Nanobody replacements against a YezG family immunity protein

The target is a YezG family immunity protein from Eubacteriales, possibly a single domain of it. The site is the face of a helix, where charged residues surround a small hydrophobic patch, together with a neighboring strand and loop.

The target sequence is: MMNDKIYQLIFDAVSDFLPEEWTDLIVYLEHGEEAYSYCFYVKTHGKYIKCFDLNIPEEKLLAAFARIEKKVSTERNKLDKCWSNMTMIIDGNGNMKTDFDYTDLSRGNYHYKKAWKKKYLV

The starting nanobody, 116 residues long, is: EVKLVESGGGLVQPGGSLRLSCAASGSISRMLLMGWYRQTPGKQRDLVADIDITDGTEYGDSVKGRFTISRDNTKNTVYLQMNSLKPEDTAVYYCYGRSRRFKHYWGQGTQVTVSS

Backbone model:
């Protein structure tokens, strides 16, 4: 398992981007061999909005993700078996849960992302 | 193809200064993050300093206050000003970068030696 401090670091890195009123935060951290794919969804006023649709300058989001990825990669490289996706779920009460997937996504992630959205953006 | 090219390494006496440069070639878009790691034989690469596309910086604890990272906004180029150098700073210094396409790049390294 990864160091528990990493989850607080991830939340701290994205918390400044969240709207003033929100109930749920779902973080999507996908890792490949040479690249990664990161985003989050925030539930506000009863609906999920993707981070890229929050009217945040794209460069700020991408810089935050690059810094998260640097630290996450360090912790992930310590694991015997490396996950291909981590889902971090935070509700408005501060309860946090993580799910790990080990599915091989090296040849595409379209169907995985569709199923993921159906599972988590409820 | 993107290549990272380091320059500015060399031999310097304790208390001296060096300035490292790293330029990314073959790309017209700015990197999300560029910086420096260093490695001594038998050890892992350690963060020295990095700077992101919003000018946010991070420094390794052992160099904080002595090293300064900066970037040229018009060229994918970063600079590391190293002051008050110590023998412990002797290492191979590797430039690294993370692109907008979420790829990782490493330079070939440049030797910095701090010795009298």
């Amino acid at each position: 398992m990864m160091n528990d401090k990493i989850y607080q670091l991830i939340f701290d890195a994205v918390s400044d981007f969240l709207p003033e009123e929100w109930t749920d935060l779902i973080v999507y951290l996908e890792h490949g061999e040479e690249a990664y794919s990161y985003c989050f969804y925030v539930k506000t006023h009863g609906k999920y909005i993707k981070c890229f649709d929050l009217n945040i300058p794209e460069e700020k989001l991408l810089a935050a993700f690059a810094r998260i990825e640097k630290k996450v990669s360090t912790e992930r490289n310590k694991l015997d078996k490396c996950w291909s996706n981590m889902t971090m779920i935070i509700d408005g009460n501060g309860n946090m849960k993580t799910d790990f997937d080990y599915t091989d996504l090296s040849r595409g992630n379209y169907h995985y992302k569709k199923a993921w959205k159906k599972k988590y953006l409820v | 193809e993107v290549k990272l090219v380091e320059s500015g390494g060399g031999l310097v006496q304790p208390g001296g200064s060096l300035r490292l440069s790293c330029a990314a070639s073959g790309s017209i878009s700015r990197m999300l993050l560029m910086g420096w790691y260093r490695q001594t034989p038998g050890k892992q690469r350690d963060l020295v300093a990095d700077i992101d596309i919003t000018d946010g910086t991070e420094y390794g604890d052992s160099v904080k206050g002595r090293f300064t990272i900066s970037r040229d906004n018009t060229k994918n180029t970063v600079y590391l000003q190293m002051n008050s150098l110590k023998p412990e700073d002797t290492a191979v210094y590797y430039c690294y970068g993370r692109s907008r396409r979420f790829k990782h790049y490493w330079g070939q390294g440049t030797q910095v030696t701090v010795s009298s």

Numbering runs sequentially along each chain and follows no antibody scheme. Every structure and outcome here is computed, and nothing is measured in an assay.

At the start, the binder's CDR2 sets the acidic D50, D52 and E58 against a basic cluster on the target, R67, K70 and K71. The binder's R30 and R100 pair with target E59, and its R98 with target E69. Binder L32 and F102 share target L62. This design is the current lead, and each mutant is built on and compared with the lead of the moment.

With L to W at position 33, T to Q at position 54 and K to H at position 103, predicted affinity falls sharply. In the lead, L33 grazes target A66, R67 and K70, T54 rests on target K60, and K103 brushes target E34. The mutant cannot be placed reliably. Tryptophan may crowd the helix, but the replacements cannot be separated.

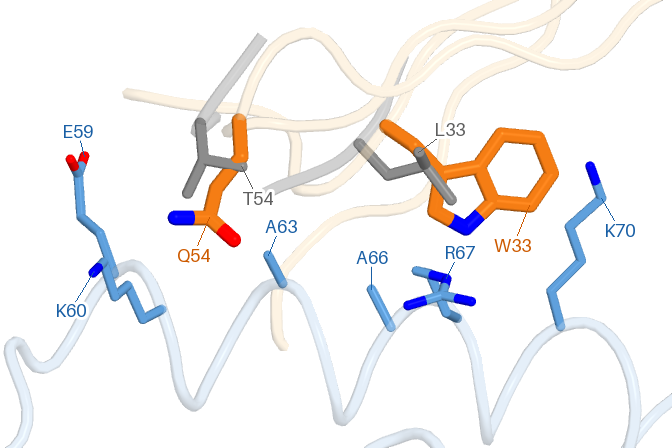
L to W at position 33 and T to Q at position 54 near target K60, A66, R67 and K70, with old side chains gray, new ones orange and target residues blue. These views use one predicted model apiece and draw its polar contacts as dashes; the text counts only contacts that most of the models share.

Combining T to S at position 54 with Y to L at position 96 is predicted to be strongly beneficial. Serine only skims target E59, K60 and A63, and leucine gives up the tyrosine's faint contact with target K70. The gains appear elsewhere in CDR3: R100 leaves target E59 for a backbone hydrogen bond with Y36, R101 pairs with target E34, and F102 reaches target H31, though H104 loses its hydrogen bond to target E69. A better-seated loop may be the reason. Both replacements carry forward in the new lead.

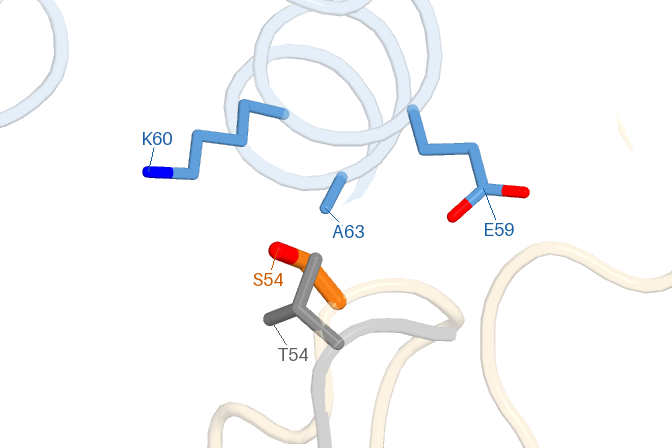
T to S at position 54, with target E59, K60 and A63.

S to M at position 99 with F to Q at position 102 scores far below the current lead. S99 only brushes target Y36, and methionine finds no lasting partner. F102 lies along target H31 and E33 through Y36, whereas glutamine moves toward L62 and bonds to the backbones of Y36 and Y38. The binder shifts and R100 loses its backbone bond, so the new polar contacts may be poor compensation for the ring's packing.

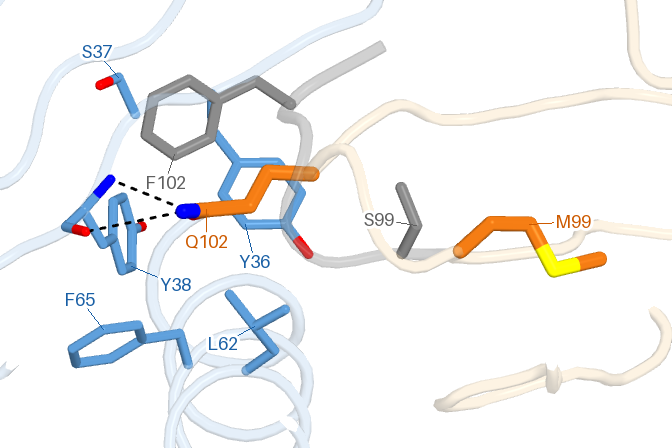
F to Q at position 102 and S to M at position 99, the old binder laid onto the new pose, with target Y36, Y38, L62 and F65.

For I to V at position 51 with F to L at position 102, computed binding goes down. Either residue at 51 makes only glancing contact with target R67. Leucine keeps the backbone bond to target E34 and the packing from E34 to Y36, but falls short of H31 and E33. That smaller footprint may be the cost, even though binder H104 regains its bond to target E69.

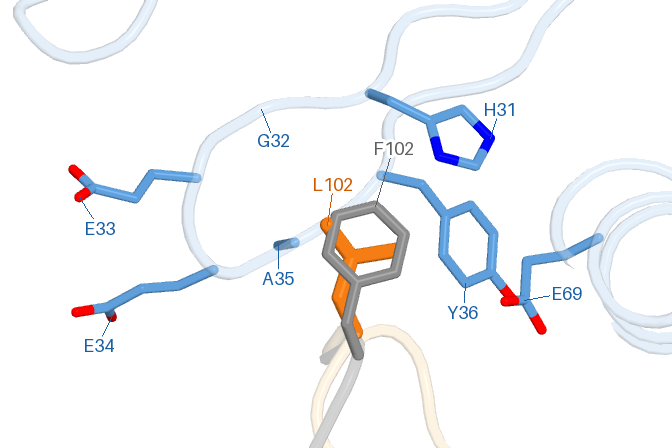
F to L at position 102, with target H31 through Y36 and E69.

G to W at position 56 is predicted to impair binding severely. The glycine backbone hydrogen bonds to target R67, and with tryptophan no dependable complex emerges. Probably so large a ring cannot fit there.

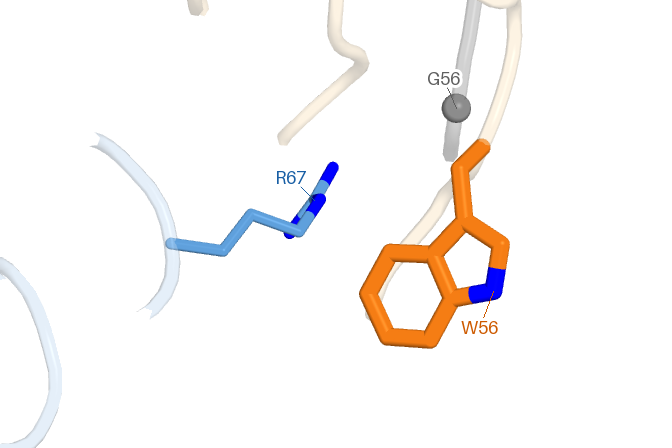
G to W at position 56, with target R67.

I to Y at position 51 together with R to I at position 100 is predicted to be highly deleterious. I51 is at the margin of target R67, while R100 packs against target Y36 and bonds to its backbone. The mutant has no well-defined position on the target, and either replacement could be responsible.

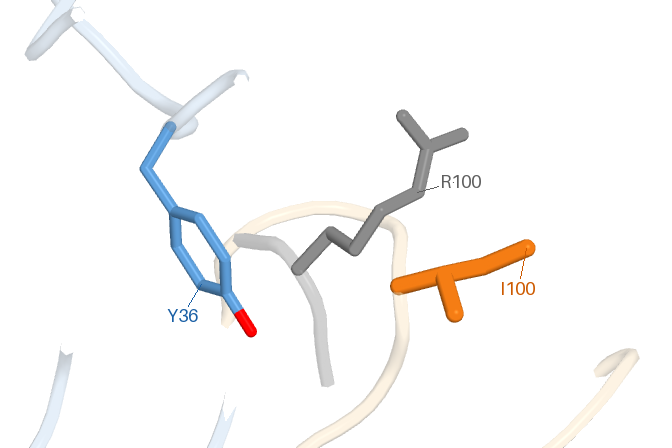
R to I at position 100, laid onto the earlier pose, with target Y36.

Predicted affinity drops steeply with I to H at position 53 and E to Q at position 58. The lead's I53 packs on target E59, and its E58 forms salt bridges with target R67, K70 and K71. The mutant's placement is uncertain. Removing a charge opposite that basic cluster is a plausible cause, as is the more polar histidine.

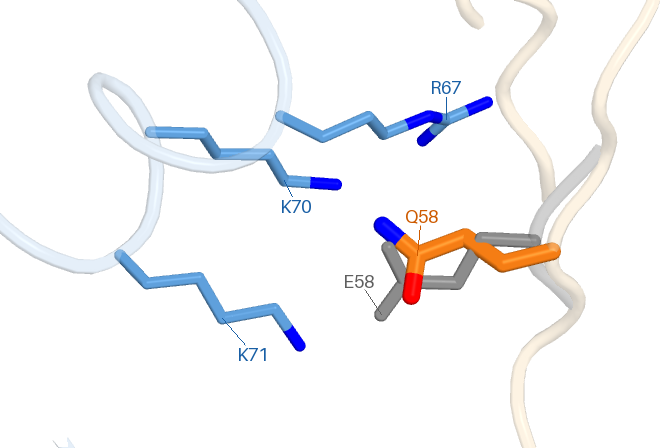
E to Q at binder position 58, laid onto the earlier pose, with target R67, K70 and K71.

H to Q at position 104 scores far below the current lead. Neither residue holds a persistent contact with the target here, so the contacts do not explain the loss.

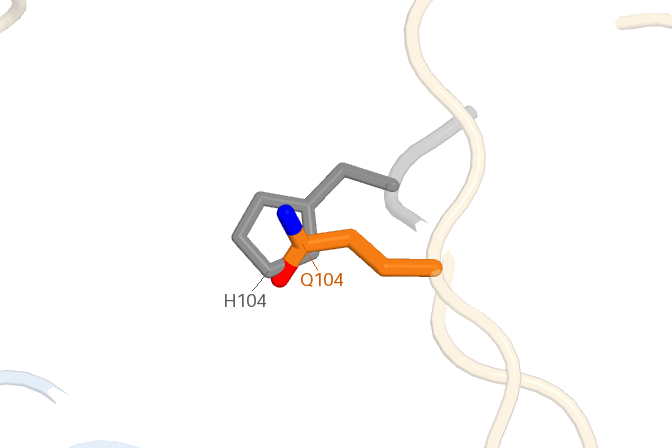
H to Q at position 104, with no target residue close enough to draw.

With D to R at position 52 and E to D at position 58, computed binding goes down heavily. The lead's D52 packs on target A63 and R67 and forms a salt bridge with that arginine, which its E58 also engages. No credible binding mode remains. The shorter acid keeps its charge, so the likelier culprit is placing one arginine against another.

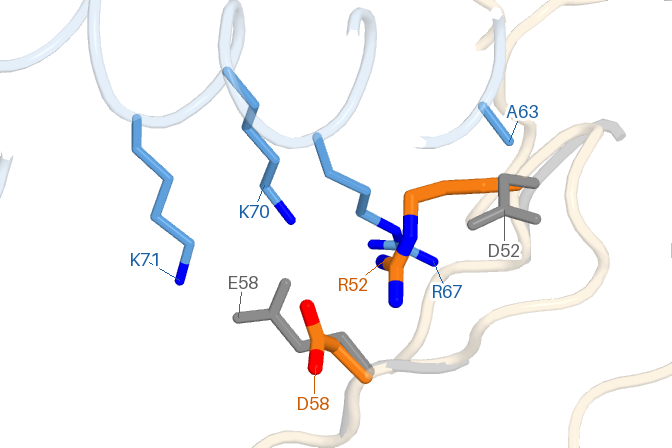
D to R at position 52 and E to D at position 58, laid onto the earlier pose, with target A63, R67, K70 and K71.

I to V at position 51 with D to S at position 52 is predicted to impair binding greatly. Valine, like isoleucine, just grazes target R67. Serine loses the salt bridge and scarcely reaches target A63 or R67, although binder L33 now packs on target A66 and R67. The missing carboxylate is the natural suspect, but valine may contribute.

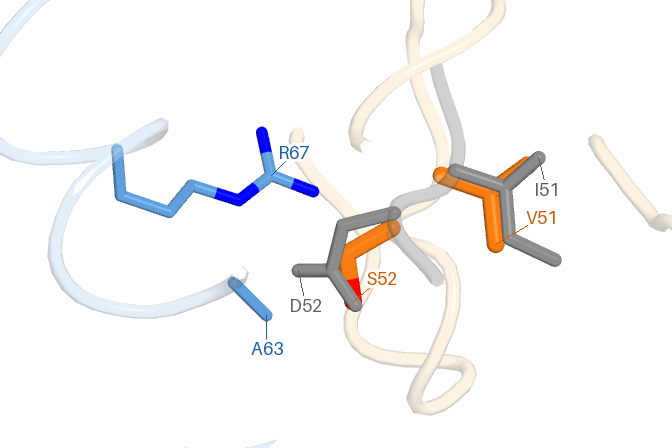
D to S at position 52 and I to V at position 51, with target A63 and R67.

D to E at position 50 and I to F at position 53 together lower predicted affinity sharply. In the lead, D50 bridges target R67 and K70, and I53 lies against target E59. The mutant settles into no reliable arrangement. Both replacements add size while keeping their general chemistry, which suggests a tight fit.

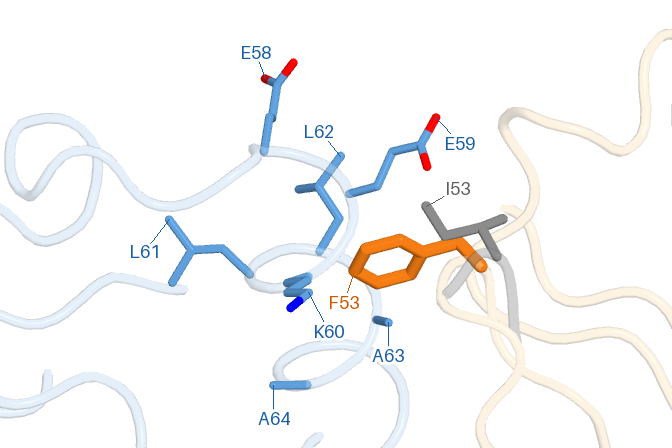
I to F at position 53, laid onto the earlier pose, with target E58 through A64.

Alone, I to Y at position 51 is predicted to be severely deleterious. Isoleucine hardly meets target R67, yet tyrosine leaves the complex ill-defined, perhaps by distorting CDR2 from within. This could account for the earlier mutant containing it, leaving the effect of R to I at position 100 unknown.

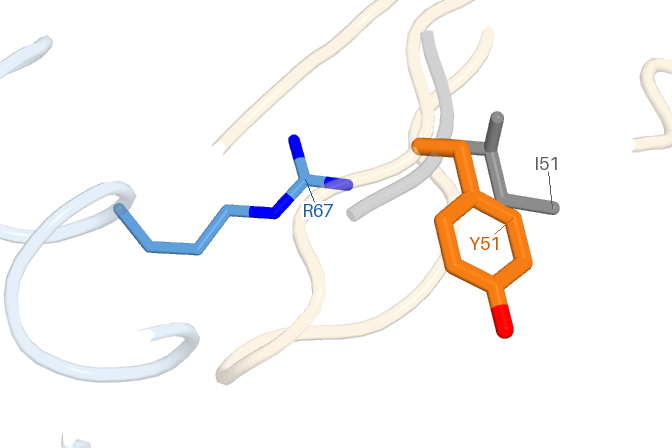
I to Y at position 51, laid onto the earlier pose, with target R67.

With L to V at position 32, E to D at position 58 and F to L at position 102, predicted affinity rises. Valine keeps the packing on target L62 and A66, and aspartate retains only the salt bridge to target K70. L102 leaves the target's loop to lie among Y36, Y38, A66 and E69. Binder R100 now pairs with target E58 and packs on L62, and binder L33 settles on target A66, while R100's backbone bond and R101's salt bridge go. The same leucine appeared in a lower-scoring mutant, so its value may depend on context, and no single replacement earns the credit. All three enter the current lead.

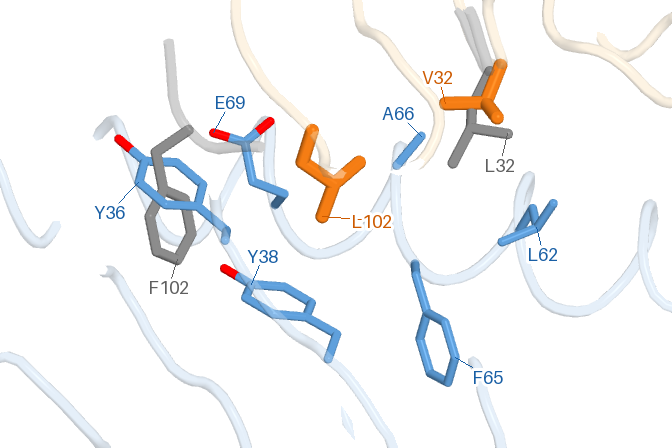
F to L at position 102 and L to V at position 32, the old binder laid onto the new pose, with target Y36, Y38, L62, F65, A66 and E69.

S to V at position 54 is predicted to improve binding. In this lead the serine hydrogen bonds to the backbone of target E59, and valine instead packs on E59 and K60. Covering the aliphatic stems of those side chains apparently outweighs losing both that bond and binder I53's contact with target A63. Valine is carried forward.

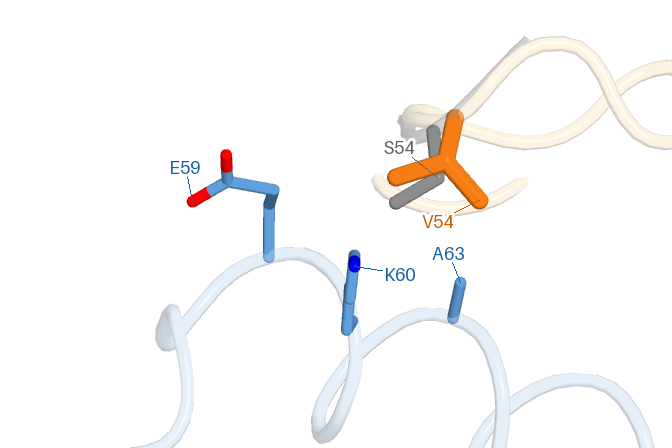
S to V at position 54, with target E59, K60 and A63.

D to N at position 52 with V to M at position 54 scores far below the current lead. The replaced residues supply a salt bridge to target R67 and packing on target E59 and K60, and the mutant cannot be positioned with confidence. Asparagine keeps the shape without the charge, which again points to the carboxylate, though methionine could also be too long.

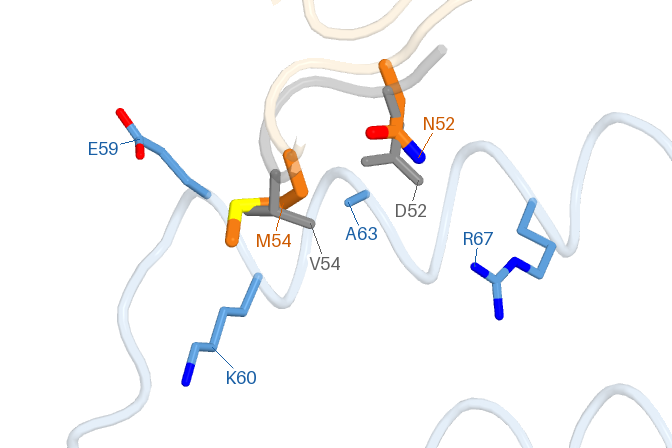
V to M at position 54 and D to N at position 52, with target E59, K60, A63 and R67.

For D to L at position 52, computed binding falls steeply. Leucine cannot reproduce the aspartate's salt bridge to target R67, and no convincing complex results. This isolated replacement, with the arginine, serine and asparagine mutants, suggests that the position needs its negative charge.

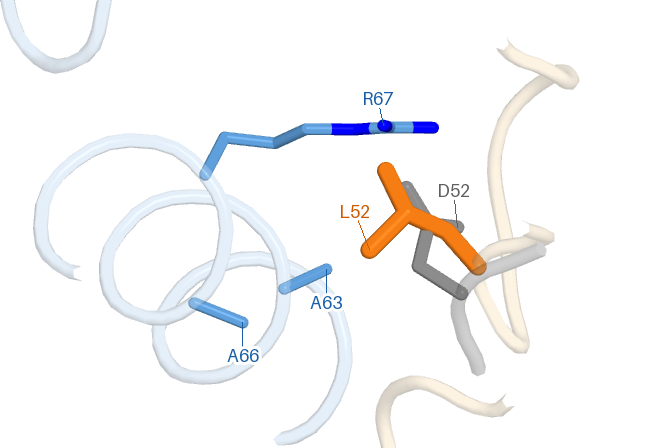
D to L at position 52, with target A63, A66 and R67.

G to N at position 56 is predicted to be neutral. The backbone hydrogen bond to target R67 survives, so the position seems to accept a modest side chain, though not tryptophan. The lead keeps its glycine.

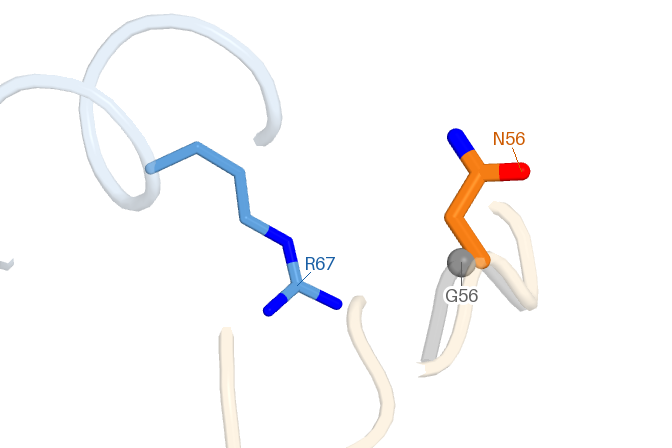
G to N at position 56, with target R67.

The best design overall carries L to V at position 32, T to V at position 54 by way of serine, E to D at position 58, Y to L at position 96 and F to L at position 102. It scores far above the start, with a confidently predicted interface.

Its sequence is: EVKLVESGGGLVQPGGSLRLSCAASGSISRMVLMGWYRQTPGKQRDLVADIDIVDGTDYGDSVKGRFTISRDNTKNTVYLQMNSLKPEDTAVYYCLGRSRRLKHYWGQGTQVTVSS

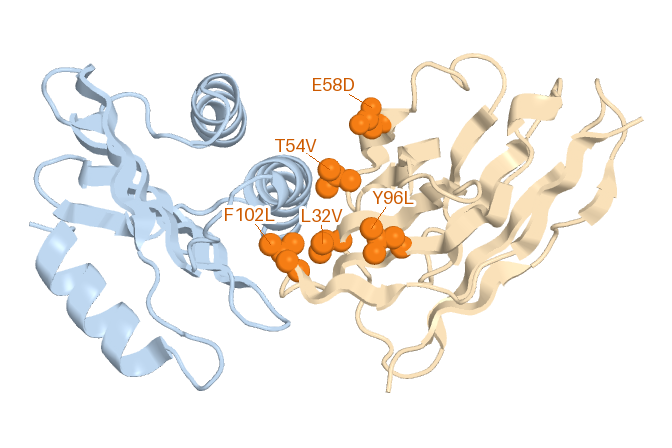
The final complex, target pale blue and binder pale orange, with side chains that differ from the start as orange spheres.

Against this target, the predictions favor short acidic side chains at binder positions 50, 52 and 58, facing target R67 and K70, with the best evidence at 52. They favor compact aliphatic residues at 32 and 33 over target L62 and A66, at 53 and 54 against target E59 and K60, and, in this combination, at 102 beside target Y36 and Y38. In the final model CDR3 supplies positive charge, with R98, R100 and K103 meeting target E69, E58 and E34 respectively, while R101 bonds to the backbone of target Y36. The predictions argue against removing or reversing the charge at 52, putting bulky aromatics at 51 or 56, or exchanging the histidine at 104 for glutamine.